# Substitution trials on a minibinder against a MarR-family regulator

The target is a MarR-family DNA-binding transcriptional regulator from Micromonosporaceae.

Target sequence: MEFDDDAVVPWTVVRASHALSRVFTSQLAEVGLKPHLFGILATLSRNPGMSSAELARQVRVTPQSMGSLLRGLVADGLVDHPAPRRGQSLSVSLTLAGHELLGRAWPVIARMNRPAALGLTAAEAAQLNALLHRVLAATD

Starting binder: SSSGSLEGKALELAEEFKKRNPEIFDPAYESAKGWIRLAGNDKEYVSKALTLFAGVIEDEEEAEELKRRAREIVAAS

In silico complex, binder last:
């Protein structure tokens, strides 16, 4: 029954996360971008020249998985990831094509982030986001 | 970094519209700036970056104004 699980805040967050993930996947498919690839491109746009190891940590994937993902992104022309020289940090940056793909994605993300798309007022959306960040900090 | 260059004018235009529309999603604004910096003075890429950036502006009159201003600075460069 919906009343049995409605009072459990963390469970409601999990259910909301799954629902939003489906919407996110569906909406980004319109620009040919999967959510995990979007996350990589968005992170690089804020932090150009980031190391592959730091990127893996921020996106929460293993270094091996990140290596595989980056090889694909390089092959698709979306990122530059020069071969490392011994003892040097690996540096990852977006190409012009990577920026263009990400630029097509931002209007999609902006629409999903509108309070009305979440069934909320602007004040409620801001409050919800602040509360969720507090929960993230408390459960870190 | 030269304000007389296409790159400089485009960065100033993006900043102006971010200030006029503070609700613009910050990561989208940072992304647009990075794209413009990489594009430099390339008219086609700067125009595309500003046009797609306008797509995050909810106020349609503001979005159209940004696109108009972008066309003006590209044409003048």
């Amino acid at each position: 029954m919906e009343f049995d699980d409605d009072a459990v805040v963390p469970w409601t967050v999990v259910r909301a996360s799954h629902a939003l993930s489906r919407v996110f996947t569906s909406q980004l498919a319109e620009v040919g971008l999967k959510p995990h690839l979007f996350g990589i491109l968005a992170t690089l746009s804020r932090n150009p020249g980031m190391s592959s190891a730091e990127l893996a940590r921020q996106v929460r994937v293993t270094p091996q998985s990140m290596g595989s993902l980056l090889r694909g992104l390089v092959a698709d022309g979306l990122v530059d990831h020069p071969a490392p020289r011994r003892g040097q940090s690996l540096s990852v940056s977006l190409t012009l094509a990577g920026h263009e793909l990400l630029g097509r994605a931002w209007p999609v993300i902006a629409r999903m982030n509108r309070p009305a798309a979440l069934g909320l007022t602007a004040a409620e959306a801001a409050q919800l986001n602040a509360l969720l960040h507090r929960v993230l900090a408390a459960t870190d | 970094s030269s304000s007389g260059s296409l790159e400089g004018k485009a960065l100033e235009l993006a900043e102006e519209f971010k200030k006029r529309n503070p609700e613009i999603f910050d990561p989208a604004y940072e992304s647009a700036k990075g794209w413009i910096r990489l594009a430099g003075n390339d008219k086609e890429y700067v125009s595309k970056a500003l046009t797609l950036f306008a797509g995050v502006i909810e106020d349609e009159e503001e979005a159209e104004e940004l696109k108009r201003r972008a066309r003006e600075i590209v044409a003048a460069s």

All structures and changes in binding described here are computed predictions, not measurements.

## Trial 1: Ser31Met+Ala39Tyr

With Ser31Met+Ala39Tyr installed, the design is predicted to be a far inferior binder. In the starting design, Ser31 on helix 2 hydrogen-bonds to target Trp106 and rests against it, while Ala39 grazes target Leu96. The variant has no reliable placement, perhaps because the larger side chains crowd the interface. The starting design remains the incumbent, the best so far.

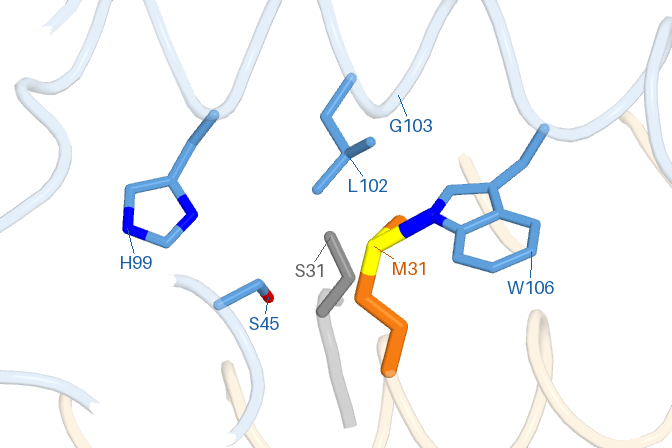
Ser31Met beside target Ser45, His99 and Trp106, with the old side chain gray, the new one orange and target residues blue. Throughout, dashed lines are the polar contacts of just the one model drawn; the text follows the consensus of the predictions, so the two can differ.

## Trial 2: Trp35Arg+Lys48Tyr

When Trp35Arg+Lys48Tyr is applied, binding is expected to weaken sharply. Binder Trp35 lies against target His99 and Glu100, and Lys48, on binder helix 3, forms a salt bridge with that glutamate. No convincing complex emerges, which could reflect the loss of either the broad ring or the charge pair.

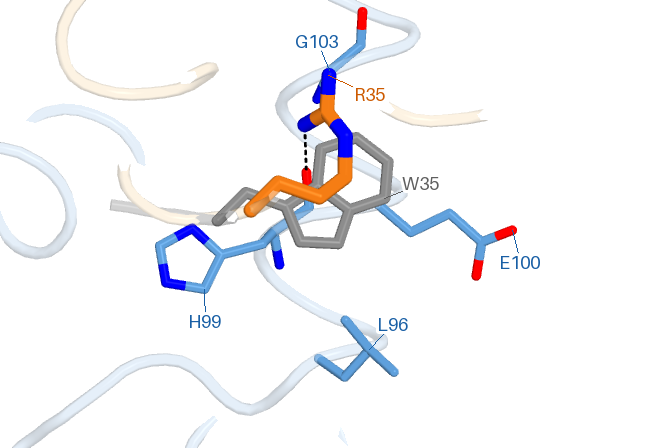
Trp35Arg with target Leu96, His99, Glu100 and Gly103.

## Trial 3: Asp26Pro+Lys48Gly

Relative to the incumbent, Asp26Pro+Lys48Gly is predicted to bind far worse. Binder Asp26 has no lasting target contact, but glycine at 48 removes the side chain that pairs with target Glu100 and may also loosen helix 3. The variant's position on the target is uncertain.

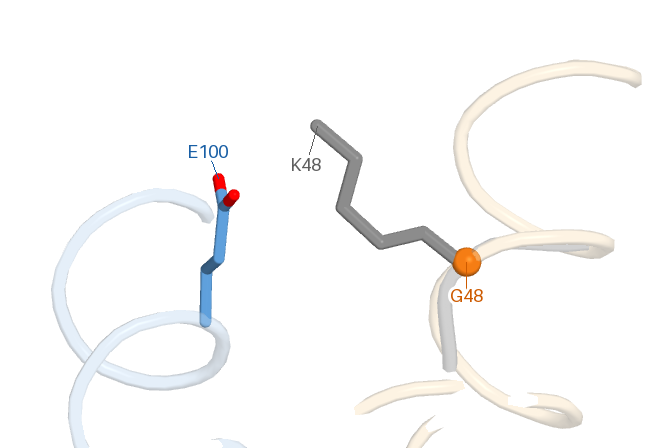
Lys48Gly near target Glu100, with the variant overlaid on the earlier design's pose.

## Trial 4: Ser31Asp+Trp35Leu

The predicted change in binding for Ser31Asp+Trp35Leu is a decrease. Binder Asp31 keeps serine's contacts with target Trp106, adds hydrogen bonds to target Ser45 and His99, and touches Leu102. Binder Leu35 meets target Leu96 and His99 but gives up Glu100, and binder Leu38 loses target Thr95. The added hydrogen bonds may not repay the cost of burying a charge or removing a ring.

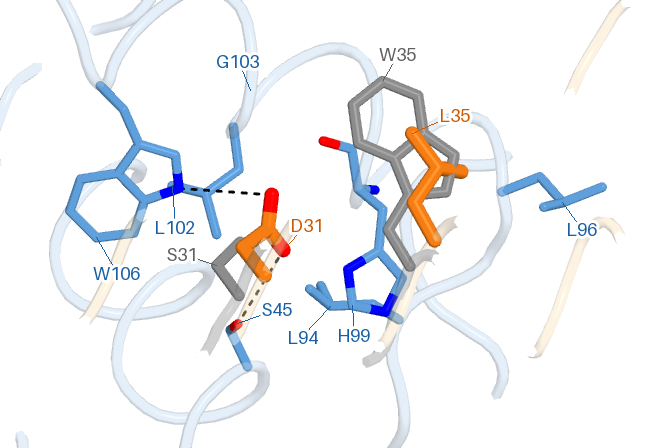
Ser31Asp+Trp35Leu among target Ser45, Leu96, His99, Leu102 and Trp106.

## Trial 5: Leu38Lys+Tyr45Met

Following Leu38Lys+Tyr45Met, the target is predicted to be bound better than by the incumbent. On binder helix 2, Lys38 keeps leucine's contacts with target Thr95 and Leu96 and also reaches His99. On helix 3, Met45 takes over tyrosine's contact with target Leu96. Elsewhere, binder Phe25 gains target Asn113, and binder Trp35 gains target Gly103.

Lysine may suit this spot because its long stem can pack while its charged tip stays in water, though neither substitution is tested alone. Both are carried forward.

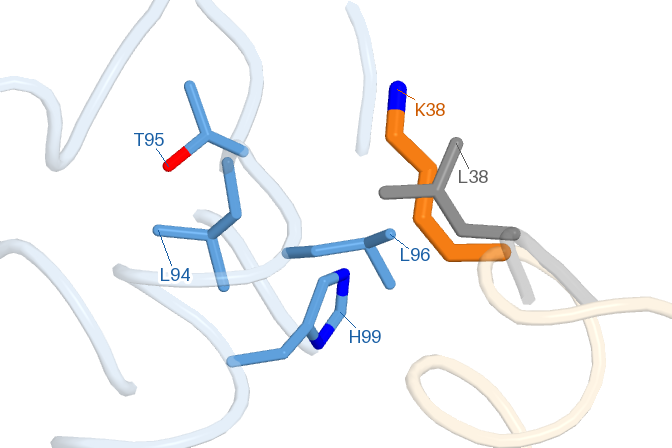
Leu38Lys with target Leu94, Thr95, Leu96 and His99.

## Trial 6: Phe25Leu+Ala28Asp

The modelled complex bearing Phe25Leu+Ala28Asp is much looser than the incumbent's. Phe25, in a binder loop, touches target Trp106, Ile109 and Asn113, and Ala28 on binder helix 2 sits against the same tryptophan. The variant finds no dependable fit, possibly because a carboxylate is a poor replacement for a methyl group beside an aromatic ring.

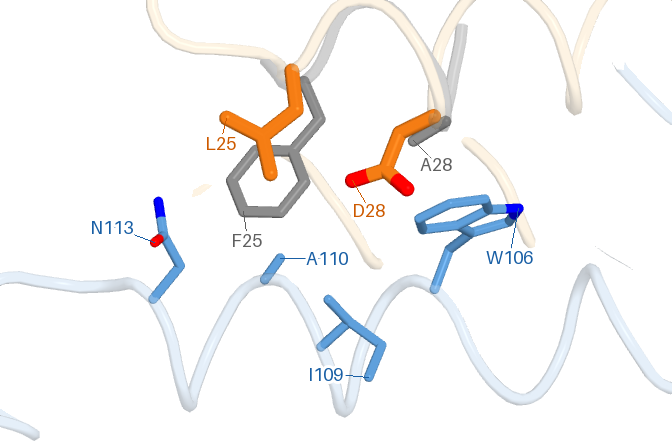
Phe25Leu+Ala28Asp superimposed on the earlier pose, near target Trp106, Ile109 and Asn113.

## Trial 7: Ile57Leu+Glu58Arg

With Ile57Leu+Glu58Arg in place, predicted binding is far poorer. In this binder loop, Ile57 brushes target Arg114 and Glu58 lies against it. Afterwards, Leu57 holds no persistent contact, and Arg58 puts a positive charge near the target's arginine. Repulsion is a plausible cause.

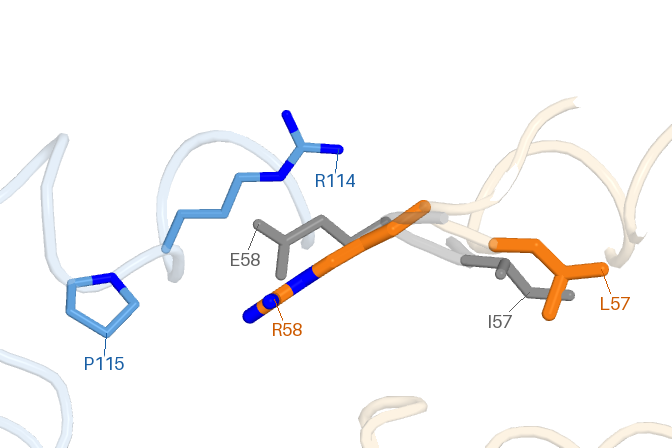
Ile57Leu+Glu58Arg beside target Arg114 and Pro115.

## Trial 8: Lys48Glu+Gly55Met

Applying Lys48Glu+Gly55Met is expected to weaken binding greatly. The binder's salt-bridge partner for target Glu100 becomes a like charge, while Gly55 on helix 3, which only skims target Pro107 and Arg114, acquires a long side chain. No trustworthy arrangement results, and either repulsion or crowding could be responsible.

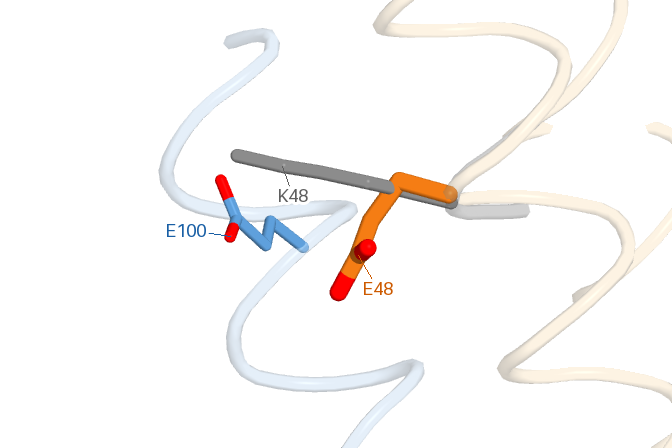
Lys48Glu near target Glu100, overlaid on the earlier pose.

## Trial 9: Trp35Phe+Ala39Met

Compared with the incumbent, Trp35Phe+Ala39Met is computed to bind much worse. Binder Phe35 keeps target His99 and Glu100 and trades Gly103 for Leu96, which binder Met39 now also presses against. Binder Lys38 leaves target Thr95 and hydrogen-bonds to the backbone of target Leu94, and binder Glu58 gains a salt bridge with target Arg114. These contacts do not explain so large a decline.

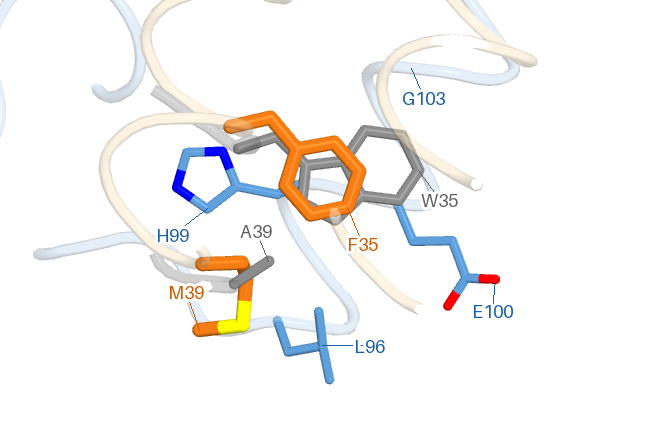
Trp35Phe+Ala39Met with target Leu96, His99, Glu100 and Gly103.

## Trial 10: Ala28Ser+Gly55Val

For Ala28Ser+Gly55Val, the computed change in binding is a large decrease. Serine makes the binder's small contact with target Trp106 polar, and valine adds branched bulk where glycine lies close to target Pro107. Either might disturb a close fit, but the complex is too uncertain to show which.

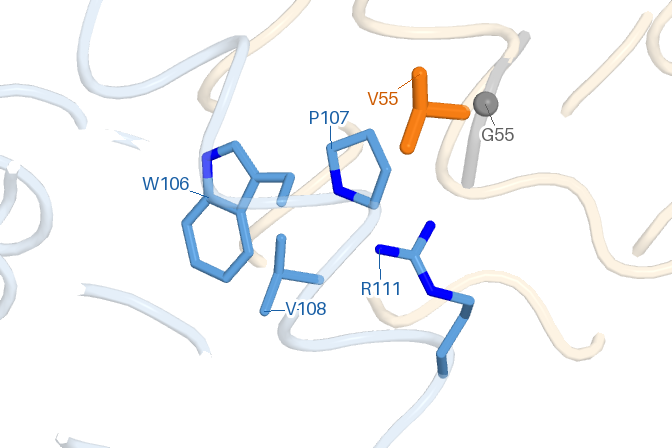
Gly55Val laid onto the earlier pose, with target Trp106, Pro107, Val108 and Arg111.

## Trial 11: Lys48Ile+Val56Tyr+Ile57Asp

After Lys48Ile+Val56Tyr+Ile57Asp, the target is expected to be bound far less well. Binder Val56, on helix 3, nestles against target Trp106, Pro107 and Ala110, where tyrosine may be too large. Binder Ile48 cannot form a salt bridge with target Glu100. Although Asp57 could in principle attract target Arg114, the variant cannot be placed reliably.

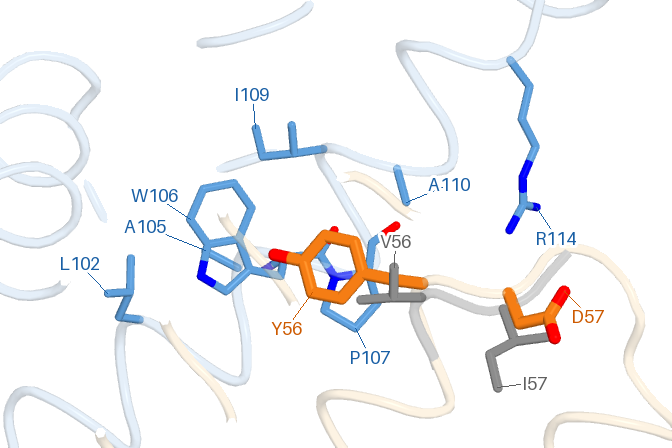
Val56Tyr+Ile57Asp overlaid on the earlier pose, near target Trp106, Pro107, Ala110 and Arg114.

## Trial 12: Phe25Thr+Ala28Leu+Lys48His

The complex with Phe25Thr+Ala28Leu+Lys48His is predicted to be far looser than the incumbent's. Beside target Trp106, binder position 25 loses its ring and position 28 grows. Histidine, shorter than lysine and mostly neutral, is probably a weaker partner for target Glu100. No clear binding mode remains.

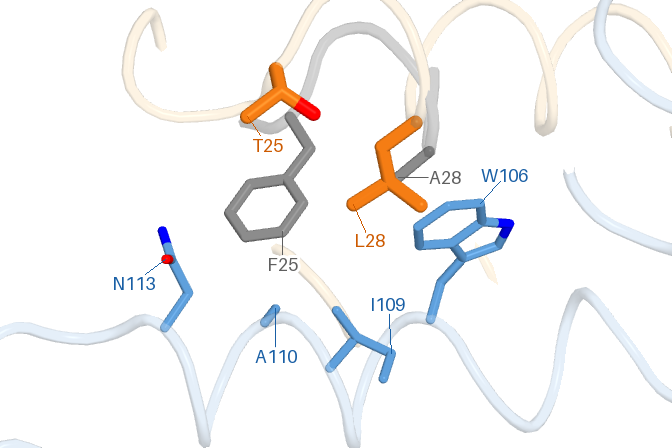
Phe25Thr+Ala28Leu superimposed on the earlier pose, with target Trp106, Ile109 and Asn113.

## Trial 13: Lys38Arg+Glu58Gly

With Lys38Arg+Glu58Gly installed, the design is predicted to be an inferior binder. Its Arg38 forms a salt bridge with target Asp80 and keeps Leu96 and His99, but loses Thr95. Binder Gly58 scarcely reaches target Arg114, against which the glutamate rests. The new charge pair apparently fails to offset these losses.

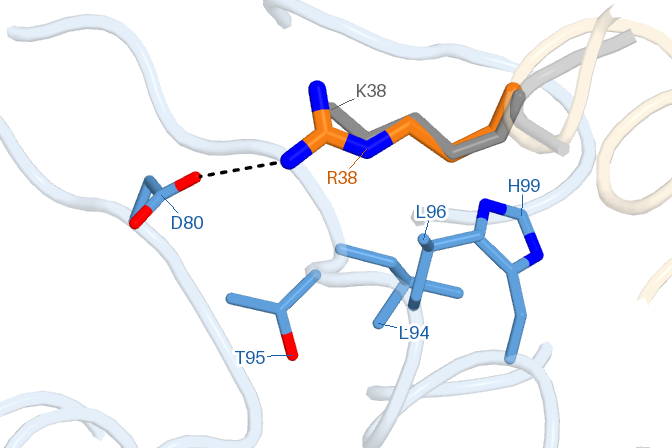
Lys38Arg with target Asp80, Thr95, Leu96 and His99.

## Trial 14: Ala28Trp+Glu30Leu

When Ala28Trp+Glu30Leu is applied, modelled binding weakens sharply. Binder Glu30 only grazes target Ser45, whereas Ala28 sits directly against target Trp106, so the bulky new tryptophan is the likelier cause. That remains an inference, as the variant has no well-defined placement.

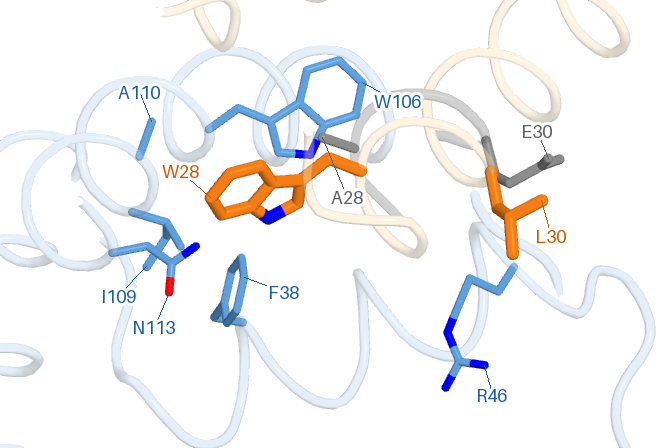
Ala28Trp+Glu30Leu among target Phe38, Arg46, Trp106 and Ile109.

## Trial 15: Glu30Asp+Ser31Phe

Relative to the incumbent, Glu30Asp+Ser31Phe is predicted to bind far worse. The incumbent's Ser31 hydrogen-bonds to target Ser45 and Trp106. Phenylalanine forfeits those bonds and spreads across target Ser45, His99, Leu102, Gly103 and Trp106, while binder Asp30 makes no stable contact. Binder Trp35 loses target Gly103, and binder Lys38 loses target Thr95 and Leu96, suggesting that the new ring wedges helix 2 away.

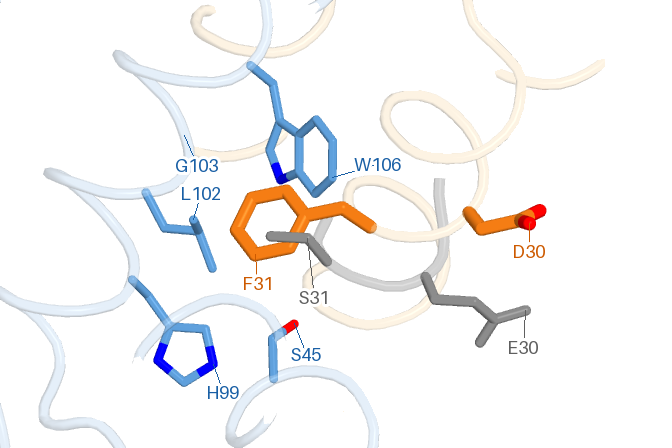
Glu30Asp+Ser31Phe with target Ser45, His99, Leu102, Gly103 and Trp106.

## Trial 16: Trp35Phe+Met45Tyr

The predicted change in binding for Trp35Phe+Met45Tyr is an increase. Binder Phe35 keeps target His99 and Glu100 and exchanges Gly103 for Leu96, which the restored binder Tyr45 contacts in place of methionine. Binder Leu52 gains target Glu100, and binder Glu58 forms a salt bridge with target Arg114.

The two rings may fit well together around the target's leucine. Trp35Phe also appears in trial 9, with the opposite outcome, so the accompanying substitution matters. This variant becomes the incumbent.

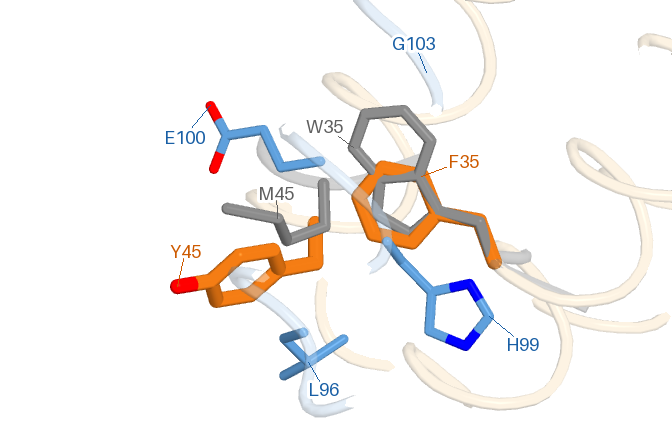
Trp35Phe+Met45Tyr beside target Leu96, His99, Glu100 and Gly103.

## Trial 17: Ala28Tyr+Ser31Ile+Phe35Asn

Following Ala28Tyr+Ser31Ile+Phe35Asn, the target is expected to be held much more weakly. Along binder helix 2, Tyr28 adds bulk beside target Trp106, Ile31 cannot make serine's hydrogen bond to it, and Asn35 removes the ring lying against target Leu96, His99 and Glu100. No credible complex is found, and any of these changes could contribute.

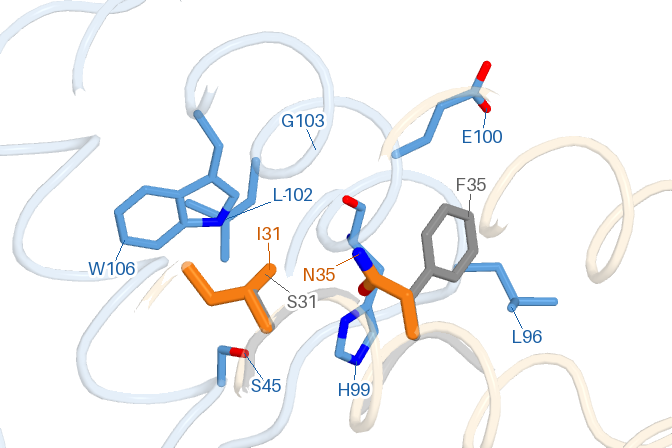
Ser31Ile+Phe35Asn overlaid on the earlier pose, with target Leu96, His99, Glu100 and Trp106.

## Trial 18: Glu12Ala+Phe25Pro+Gly34Ala

The complex bearing Glu12Ala+Phe25Pro+Gly34Ala is predicted to be tighter than the incumbent's. Position 12, on binder helix 1, has no lasting target contact before or after. Binder Pro25 gives up phenylalanine's packing against target Trp106 and Ile109 and merely brushes Ala110 and Asn113. Binder Ala34 grazes target His99, as glycine does, and also target Ser45. The salt bridge from binder Glu58 to target Arg114 disappears.

The contacts do not account for the gain. Proline may stiffen the loop and Ala34 may steady helix 2, but neither effect is isolated. All three substitutions are kept.

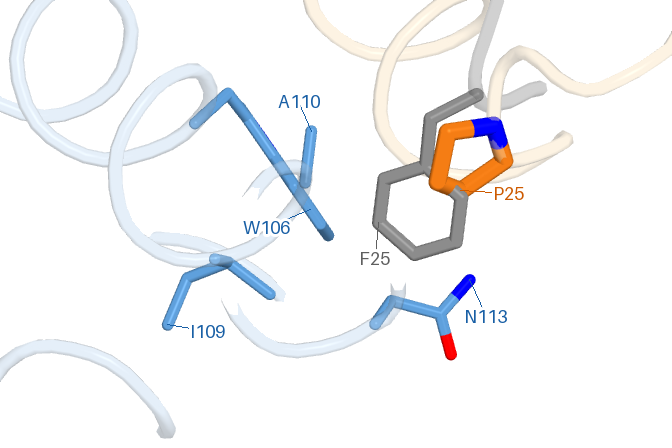
Phe25Pro with target Trp106, Ile109, Ala110 and Asn113.

## The final design

The best design comes from trial 18. It differs from the start by Glu12Ala+Phe25Pro+Gly34Ala+Trp35Phe+Leu38Lys and is predicted to bind far better, with a confidently modelled interface.

Final binder: SSSGSLEGKALALAEEFKKRNPEIPDPAYESAKAFIRKAGNDKEYVSKALTLFAGVIEDEEEAEELKRRAREIVAAS

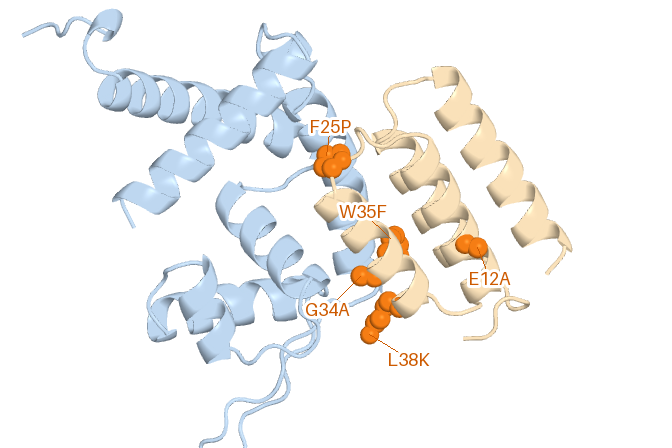
The whole final complex, with the target pale blue, the binder pale orange and side chains that differ from the start as orange spheres.

## What this target wants from a binder

The predictions favor binder helices 2 and 3 lying against the target surface from Thr95 to Arg114. Because substitutions are always tested in groups, preferences at single positions are inferences.

Around target Trp106, they favor compact binder side chains: nonpolar Pro27, Ala28 and Val56, with Ser31 supplying a hydrogen bond. Around target Leu96, His99 and Glu100, they favor larger ones: aromatic Phe35 together with Tyr45, the long Lys38, and aliphatic Leu52, which also covers target Gly103 and Arg104. Charges are best kept complementary, with binder Lys48 facing target Glu100 and binder Glu58 beside target Arg114.

The predictions argue against bulk at binder positions 28, 31, 39 and 55, polar residues at 28 or 35, any tested replacement of Lys48, and a positive charge at 58. They also caution against judging by added contacts alone, since a variant can gain hydrogen bonds or a salt bridge and still lose predicted affinity.